# Designing a minibinder for an Mrr domain protein

A tyrosine sits on a helix of the target, alongside leucine and isoleucine side chains that offer a binder a nonpolar surface. The target is a type IV restriction endonuclease Mrr domain-containing protein from Thermaceae, and the sequence shown may be one domain of it.

Target sequence: MVYLRLANFMTPTPAPKRNLARYLAALLNRCPNWVAALPEALSGPQLTARSPSGVVYAFDLQMEGPVGEAEVEGLYKALIPGQRGVMVCQTGEYTPAALERAQEHQILLWSFEQLDYLILAAELEMNAPLAYAGLEVEAPKTYAPEAEPSITASGVFRV

The starting binder has 63 residues and three helices: MTLKEALKFLEELATTDPKKAVKIAKKMKKEFVKKAKDKKEGKRIKRRFKFFERYFEYLKRNN

In silico complex, binder last:
Amino acid sequence: MVYLRLANFMTPTPAPKRNLARYLAALLNRCPNWVAALPEALSGPQLTARSPSGVVYAFDLQMEGPVGEAEVEGLYKALIPGQRGVMVCQTGEYTPAALERAQEHQILLWSFEQLDYLILAAELEMNAPLAYAGLEVEAPKTYAPEAEPSITASGVFRV
Amino acid sequence: MTLKEALKFLEELATTDPKKAVKIAKKMKKEFVKKAKDKKEGKRIKRRFKFFERYFEYLKRNN
Repeated sequence: MVYLRLANFMTPTPAPKRNLARYLAALLNRCPNWVAALPEALSGPQLTARSPSGVVYAFDLQMEGPVGEAEVEGLYKALIPGQRGVMVCQTGEYTPAALERAQEHQILLWSFEQLDYLILAAELEMNAPLAYAGLEVEAPKTYAPEAEPSITASGVFRV
Repeated sequence: MTLKEALKFLEELATTDPKKAVKIAKKMKKEFVKKAKDKKEGKRIKRRFKFFERYFEYLKRNN
């Protein structure tokens, strides 16, 4: 079957997650007194960052949604004592169980909104606002699913 | 194709060809916005693409 050229290419790979970690680290490292690094560990968070106040955040970069309770629990179990977990879901799709589990573990849930704050903070080279606006904001209370927009892909690609 | 499928495709493409990923992202954004049911959905679509365009531009400049 010749599906449109997009169908089977939507499966994520480790490289997209690694690239996202590099990008987010670069953004955080532009913020004064933030220090971000990509850990060498084979499992667990893909990115860590120390804030100006000394809090170490450990980021789990989910490329696929929806993010469920299992992903949140996995991040929690990978934290070193004193670290605060940040789950990043690019689509912002968190199940109700994930929201509940994150609240229990005090894990931050990021979507595009928090990523927009990070980008702005990095562009302005701001210190404190990132800690208040991006990393210490409560998790989104509910992802309200809407009908997913769709298009016909035929005219978008160069064949 | 859904917006979720499109963004997943673009992420994979950007691993090997971020320049092309940027070009296609801009085209896809226009098509999704054109088909949006109202202005609110159009703004949401633009916001989702804004992050990816900046991210892919970073990949393009840093490859």

However believable they look, all structures and binding outcomes here are computed, not measured. Each mutant carries substitutions in the binder and is compared with the baseline, the best design so far.

## Helix 3 along the target's Tyr23 helix

Problem: The binder's Thr15 touches target Ala15, and its Arg48 meets target Phe112 and Glu148. Its Tyr55 lies against target Asn19, Leu20 and Tyr23, hydrogen bonding to the backbone of Pro16 and Leu20. What do T15V, R48D and Y55F do together?

Solution: The mutant scores far below the baseline and has no reliable docked position. Reversing a charge and removing the tyrosine hydroxyl could both contribute.

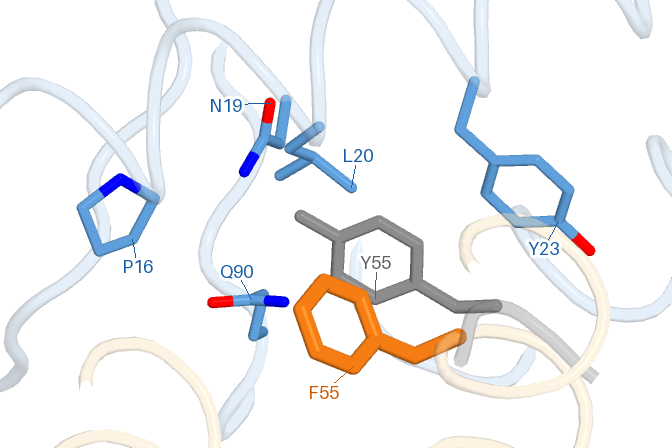
Y55F is overlaid on the baseline near target Pro16, Leu20 and Tyr23, with the old side chain gray, the new one orange and target residues blue. Only one of the repeated predictions is pictured each time, with dashes for its possible hydrogen bonds; the text follows the consensus of the predictions, so the two can differ.

Problem: One turn beyond Tyr55 and its hydrogen bonds, the binder's Tyr58 rests on target Arg22, Tyr23 and Ala26. How does Y55L with Y58W fare?

Solution: It comes out ahead in the prediction and becomes the baseline. Binder Leu55 touches only target Tyr23, Trp58 keeps its predecessor's partners, and binder Arg54 loses a salt bridge to target Glu123. The broader tryptophan ring may cover the target helix better, though either substitution could supply the gain.

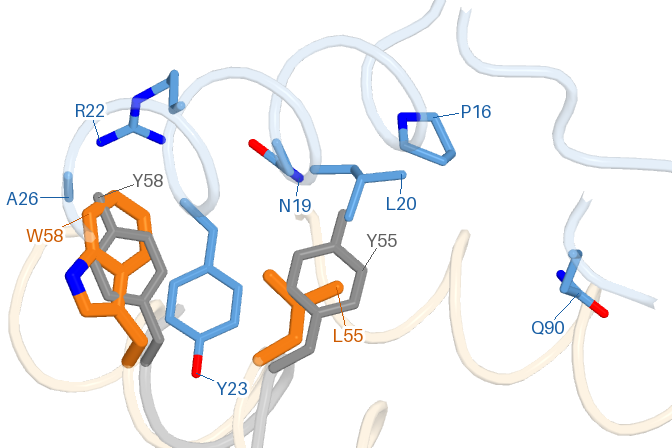
Y55L and Y58W appear beside target Leu20, Arg22, Tyr23 and Ala26.

## Around the target's Phe112 and Ile119

Problem: The binder's Arg48 now only grazes target Gln90 and Thr91, while its Arg54 leans on target Ile119. What follows from R48V and R54Y?

Solution: Predicted affinity is much lower. The binder shifts, with Val48 on target Phe112, Tyr54 on target Ile119, and its Arg44 bonding to the backbone of target Thr91. These contacts do not explain the drop, though losing positive charge near an acidic target helix might.

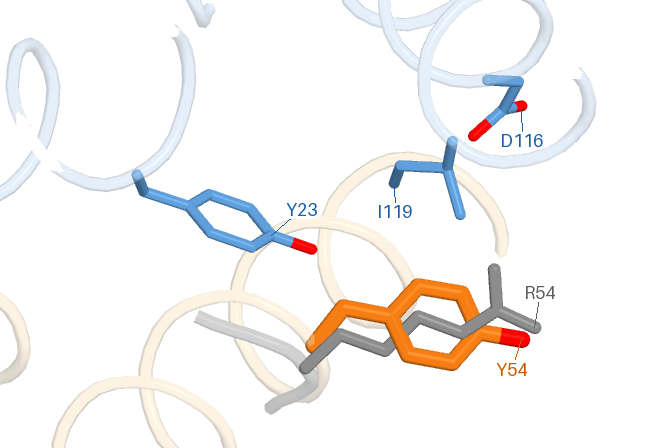
R54Y is shown with target Tyr23, Asp116 and Ile119.

Problem: Binder Thr15 contacts target Ala15 and Pro16, and binder Arg48 brushes target Gln90 and Thr91. Where do T15V and R48E leave the design?

Solution: The prediction is about level, and the baseline stays. Val15 keeps the same partners, Glu48 reaches target Phe112 as the binder shifts, and binder Glu11 loses its hydrogen bond to target Gln90. Neither replaced side chain seems essential in this baseline.

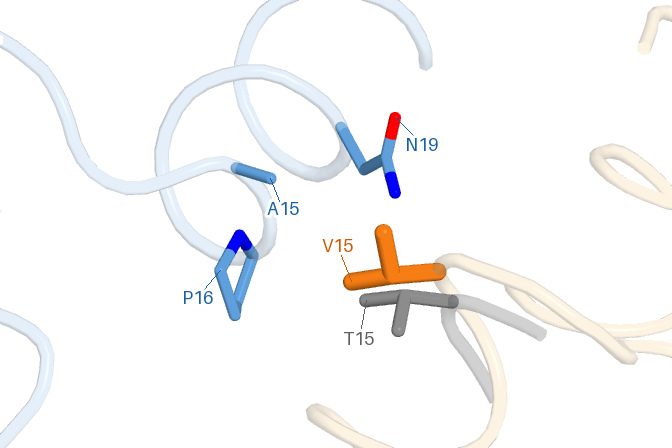
T15V is shown with target Ala15, Pro16 and Asn19.

Problem: The binder's Phe51 nestles among target Leu20, Tyr23, Phe112, Leu115 and Ile119, and its Trp58 covers target Arg22, Tyr23 and Ala26. What is the effect of F51V with W58Y?

Solution: This mutant falls far behind in the prediction, with no dependable model of the complex. Tyr58 docks in the starting design, so suspicion falls on valine, which is probably too short to fill the nonpolar pocket.

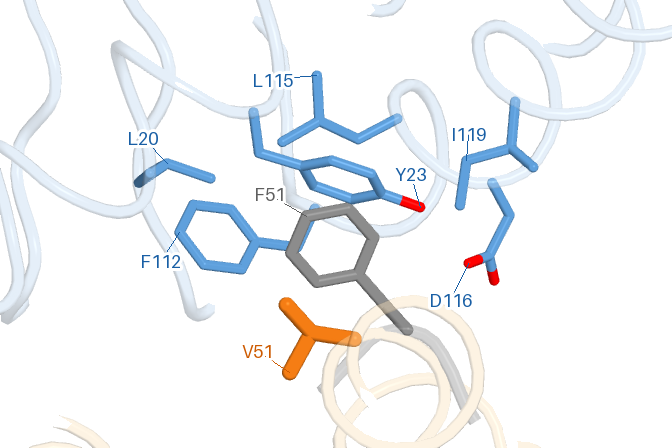
F51V is overlaid among target Leu20, Tyr23, Phe112, Leu115 and Ile119.

Problem: Binder Phe9 has no consistent target partner in the baseline, while Phe51 occupies that pocket. What about F9M with F51V?

Solution: The pair scores far below the baseline, and its placement is uncertain. Sharing F51V with the previous mutant strengthens the case for an underfilled pocket, although F9M might also disturb the binder's fold.

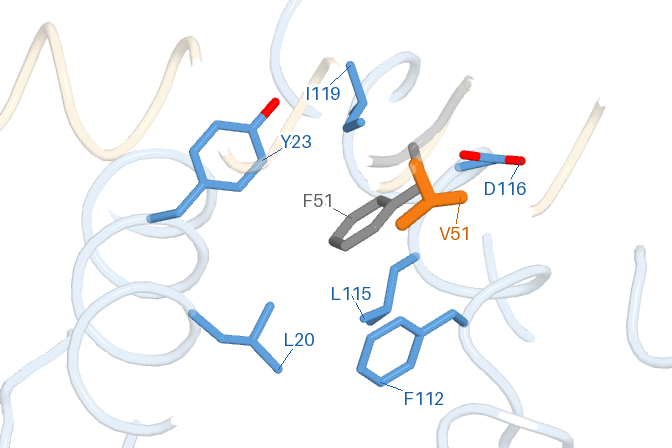
F51V is overlaid beside target Leu20, Phe112 and Ile119.

## The rim, from target Asn19 to Gln90

Problem: The binder's Lys20 and Phe32 make no lasting target contact, and its Leu59 touches target Asn19. How do K20L, F32R and L59V compare with the baseline?

Solution: Predicted affinity is far lower, and no clear binding mode emerges. Arginine may disrupt packing within the binder, or valine may suit helix 3 poorly, but the effects cannot be separated.

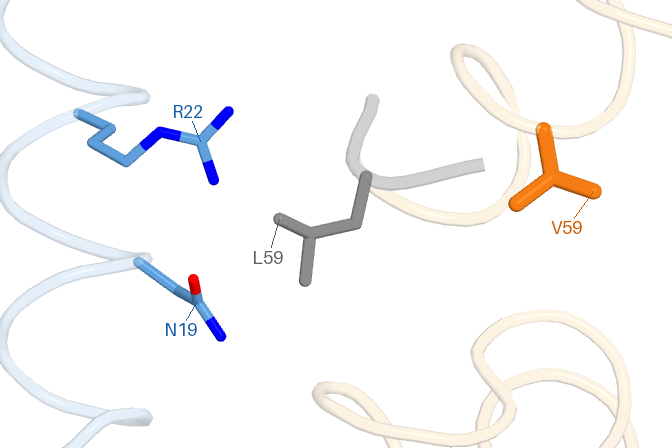
L59V is overlaid near target Asn19 and Arg22.

Problem: Binder Thr2 has no regular partner, Lys8 forms a salt bridge with target Glu64, and binder Phe52 lies on target Gln90 and Phe112. What happens with T2V, K8I and F52A?

Solution: The mutant scores above the baseline, and all three substitutions are carried forward. Val2 and Ala52 make no persistent contact, and Ile8 just skims target Glu64. The binder shifts so that its Phe51 reaches target Gln90, while its Glu11 loses the hydrogen bond there. A smaller neighbor may let Phe51 settle better, but F52A is not tested alone.

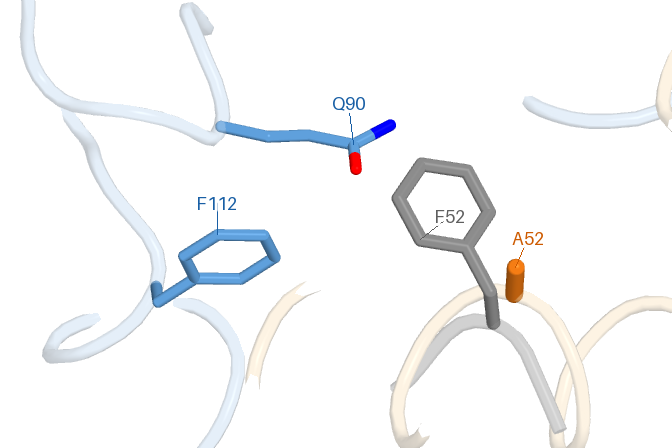
F52A is shown with target Gln90 and Phe112.

Problem: Binder Thr15 now touches target Ala15 and hydrogen bonds to target Asn19, whereas binder Lys46 has no stable contact. What do T15V and K46R bring?

Solution: They come out far behind in the prediction, without a trustworthy docking. Valine lacks threonine's hydroxyl, which may matter now that it bonds to the target. That bond is absent from the earlier baseline, where T15V with R48E is tolerated. A cost from K46R remains possible.

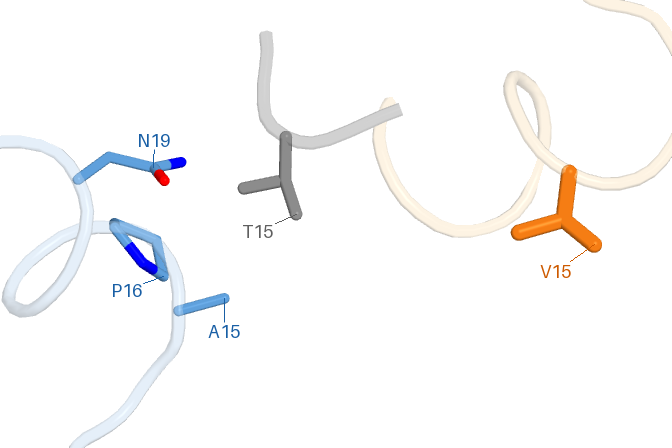
T15V is overlaid near target Ala15, Pro16 and Asn19.

Problem: The binder's Thr15 bonds to target Asn19, its Arg48 lies on target Thr91 and Phe112, and its Ala52 has no fixed partner. How do T15V, R48E and A52Y fare?

Solution: The mutant scores far below the baseline and cannot be placed with confidence. The first two substitutions are neutral together in the earlier baseline, so tyrosine may crowd the shifted interface, or the threonine hydroxyl may again be missed.

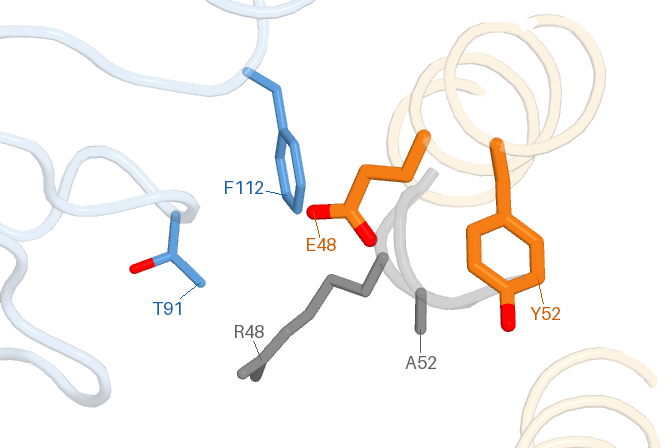
R48E and A52Y are overlaid beside target Thr91 and Phe112.

## The nonpolar face of helix 3

Problem: Binder Leu55 touches target Leu20 and Tyr23, and binder Trp58 spans target Arg22, Tyr23 and Ala26. What if L55Y and W58Y restore the starting tyrosines?

Solution: Predicted affinity is much lower, even though Tyr55 regains its hydrogen bonds to the target backbone and Tyr58 keeps the same partners. Elsewhere, binder Glu11 leaves target Pro16, binder Phe51 leaves target Gln90, and binder Asn62 loses a backbone hydrogen bond with target Arg22. Leucine and tryptophan together appear to seat the whole helix better.

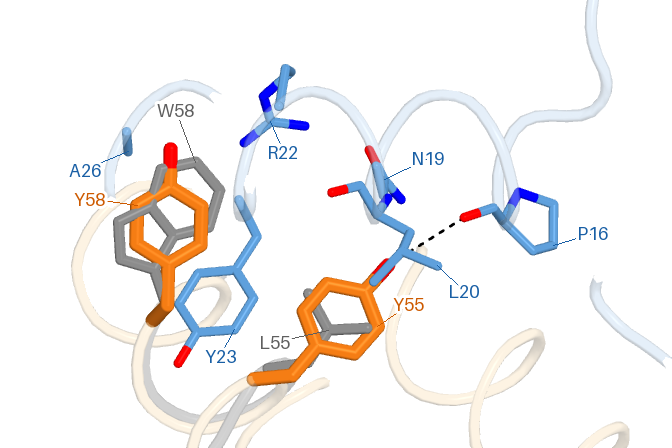
L55Y and W58Y appear with target Pro16, Leu20, Arg22 and Tyr23.

Problem: The binder's Lys4 lies against target Glu64 and bonds to the backbone of target Gly65, while its Phe51 fills the pocket. What results from K4R and F51L?

Solution: This mutant lands far behind in the prediction, with its position unresolved. Both substitutions look conservative, but leucine lacks the broad, flat ring, and arginine may fit the target loop differently.

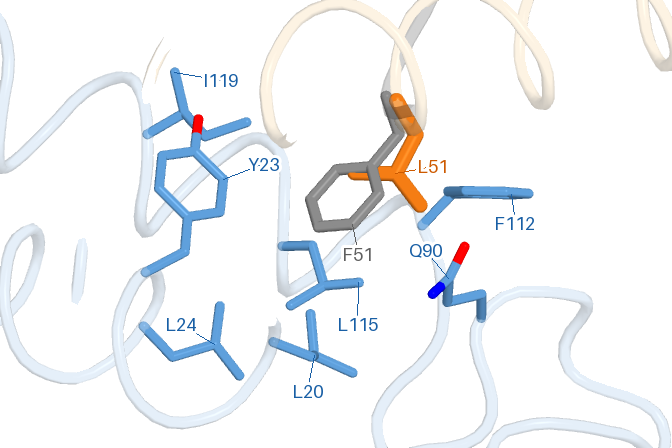
F51L is overlaid among target Leu20, Tyr23, Gln90 and Phe112.

Problem: Binder Glu11 touches target Pro16, binder Arg48 meets target Thr91 and Phe112, and binder Leu55 meets target Leu20 and Tyr23. How do E11S, R48F and L55I perform?

Solution: They score far below the baseline and yield no convincing complex. Isoleucine branches close to the backbone and may fit less well than leucine, but the other substitutions could matter as much.

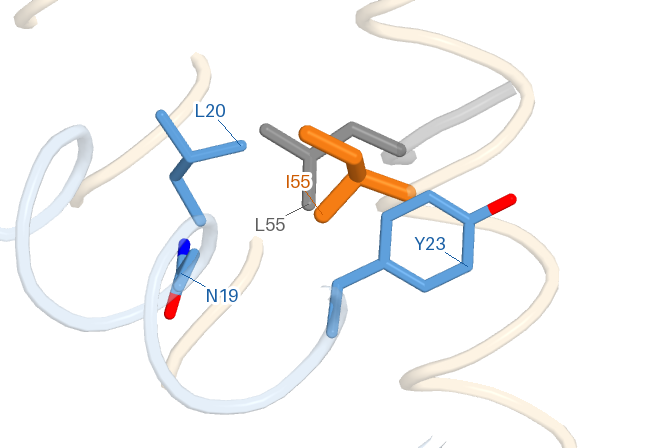
L55I is shown with target Asn19, Leu20 and Tyr23.

## Polar contacts and the pocket they flank

Problem: The binder's Arg47 rests on target Phe112 and forms a salt bridge with target Asp116, and its Leu59 touches target Asn19. What do R47V and L59M change?

Solution: Predicted affinity is far lower. Val47 and Met59 keep the packing partners, but the salt bridge disappears, as does the backbone bond between binder Asn62 and target Arg22. The lost charge pair is a plausible cause.

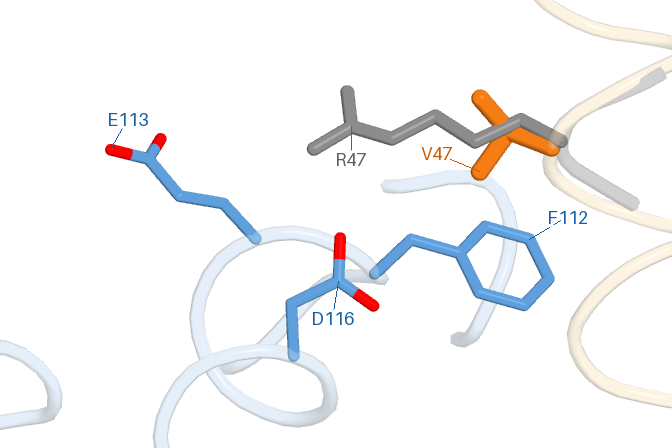
R47V is shown with target Phe112, Glu113 and Asp116.

Problem: Binder Lys4 holds the target loop at Glu64 and Gly65, and binder Phe51 reaches across the pocket. What is the outcome of K4E with F51L?

Solution: The mutant comes out far behind in the prediction. Glu4 sits near target Glu93, and binder Leu51 keeps target Gln90, Phe112 and Leu115 but misses Leu20, Tyr23 and Ile119. Charge repulsion and a partly empty pocket probably both count.

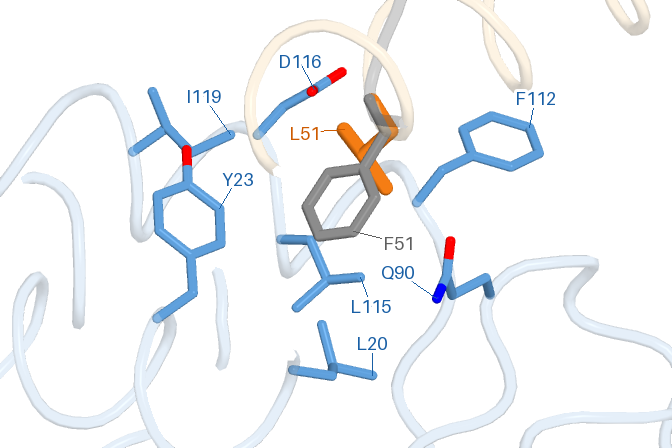
F51L appears among target Leu20, Tyr23, Phe112, Leu115 and Ile119.

Problem: The binder's Glu12 grazes target Pro16, its Thr15 meets target Ala15 and Asn19, and its Leu55 contacts target Leu20 and Tyr23. Where do E12D, T15L and L55Q lead?

Solution: The result scores far below the baseline. Asp12 and Gln55 keep their partners, while Leu15 touches target Ala15 and Pro16 without bonding to Asn19. Binder Asn62 also loses its bond with target Arg22. The missing bonds, or a polar amide on a nonpolar surface, may be responsible.

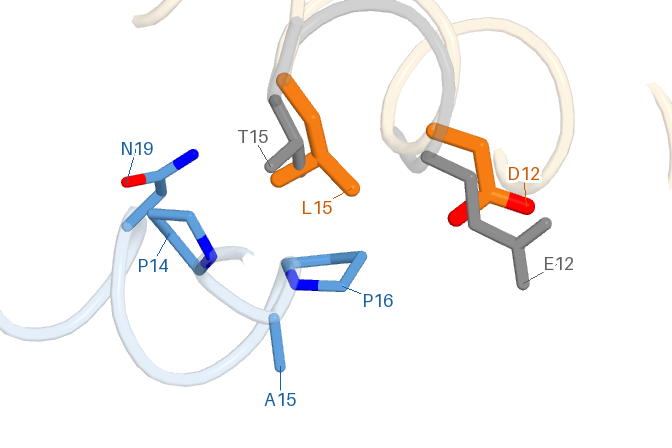
T15L and E12D appear beside target Pro14, Ala15, Pro16 and Asn19.

Problem: Binder Thr15 bonds to target Asn19, and binder Trp58 covers target Arg22, Tyr23 and Ala26. How does T15M with W58L compare?

Solution: Its predicted affinity is much lower, and the docking is unreliable. Methionine has no hydroxyl and leucine offers less surface than tryptophan, so either could loosen the fit.

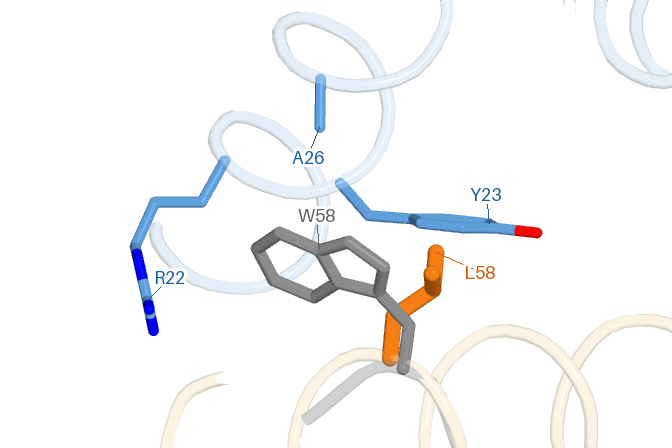
W58L is overlaid against target Arg22, Tyr23 and Ala26.

Problem: The binder's Lys4 engages target Glu64 and Gly65, its Ile8 skims target Glu64, and its Glu11 touches target Pro16. What follows from K4V, I8A and E11L?

Solution: The mutant trails far behind in the prediction, with no settled arrangement on the target. Valine cannot reproduce a lysine side chain's hydrogen bond, which may loosen helix 1, though no substitution is isolated.

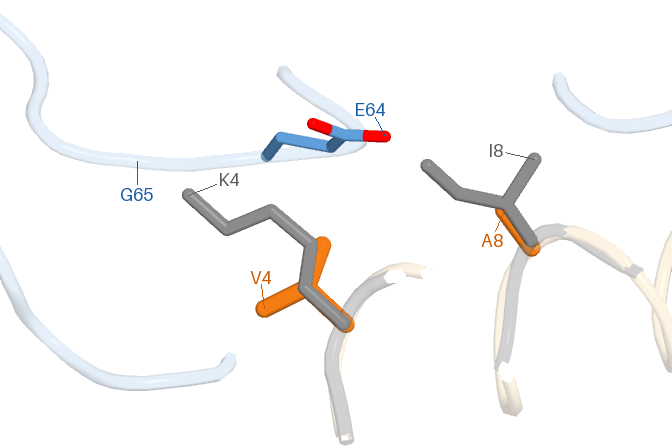
K4V and I8A are overlaid near target Glu64 and Gly65.

Problem: Binder Arg47 pairs with target Asp116, one turn from binder Phe51 in the pocket. What do R47F and F51M do?

Solution: They score far below the baseline, and the complex is poorly defined. A ring at position 47 apparently cannot make up for removing both the salt bridge and the ring at 51.

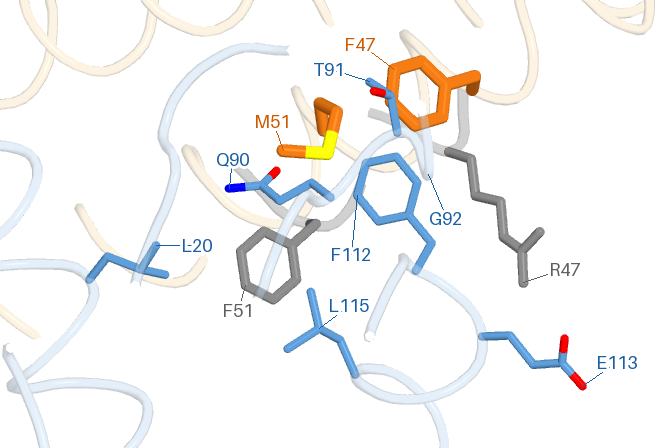
F51M and R47F are overlaid near target Leu20, Gln90, Phe112 and Leu115.

## The whole interface

The best design carries T2V, K8I, F52A, Y55L and Y58W. It scores far above the start, and its interface is predicted with confidence.

Final sequence: MVLKEALIFLEELATTDPKKAVKIAKKMKKEFVKKAKDKKEGKRIKRRFKFAERLFEWLKRNN

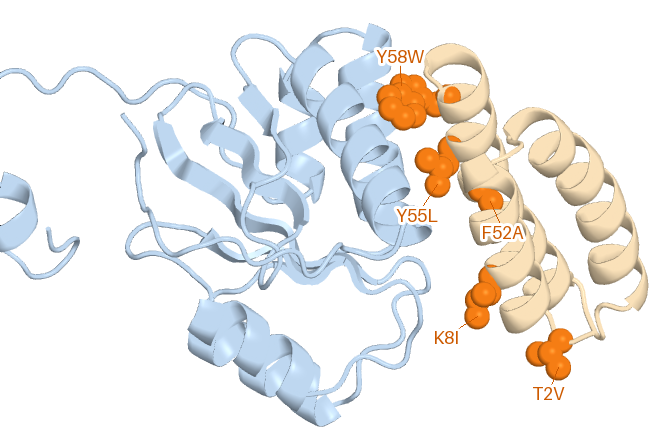
The final complex has the target in pale blue and the binder in pale orange, with side chains that differ from the start as orange spheres.

The predictions favor a binder whose helix 3 presents Phe51 to the target's nonpolar pocket, with Leu55 and Trp58 lying against target Tyr23. A small residue at binder position 52 suits this arrangement. Around that center, they favor polar side chains with specific partners: binder Arg47 with target Asp116, binder Thr15 with target Asn19, and binder Lys4 with the backbone of target Gly65.

Because the substitutions come in groups, the cautions are inferences. The predictions argue against replacing the ring at binder position 51 with an aliphatic side chain, returning 55 and 58 to tyrosines, removing the positive charge at 47 or the hydroxyl at 15 once it bonds, and placing an acid at 4 near target Glu93.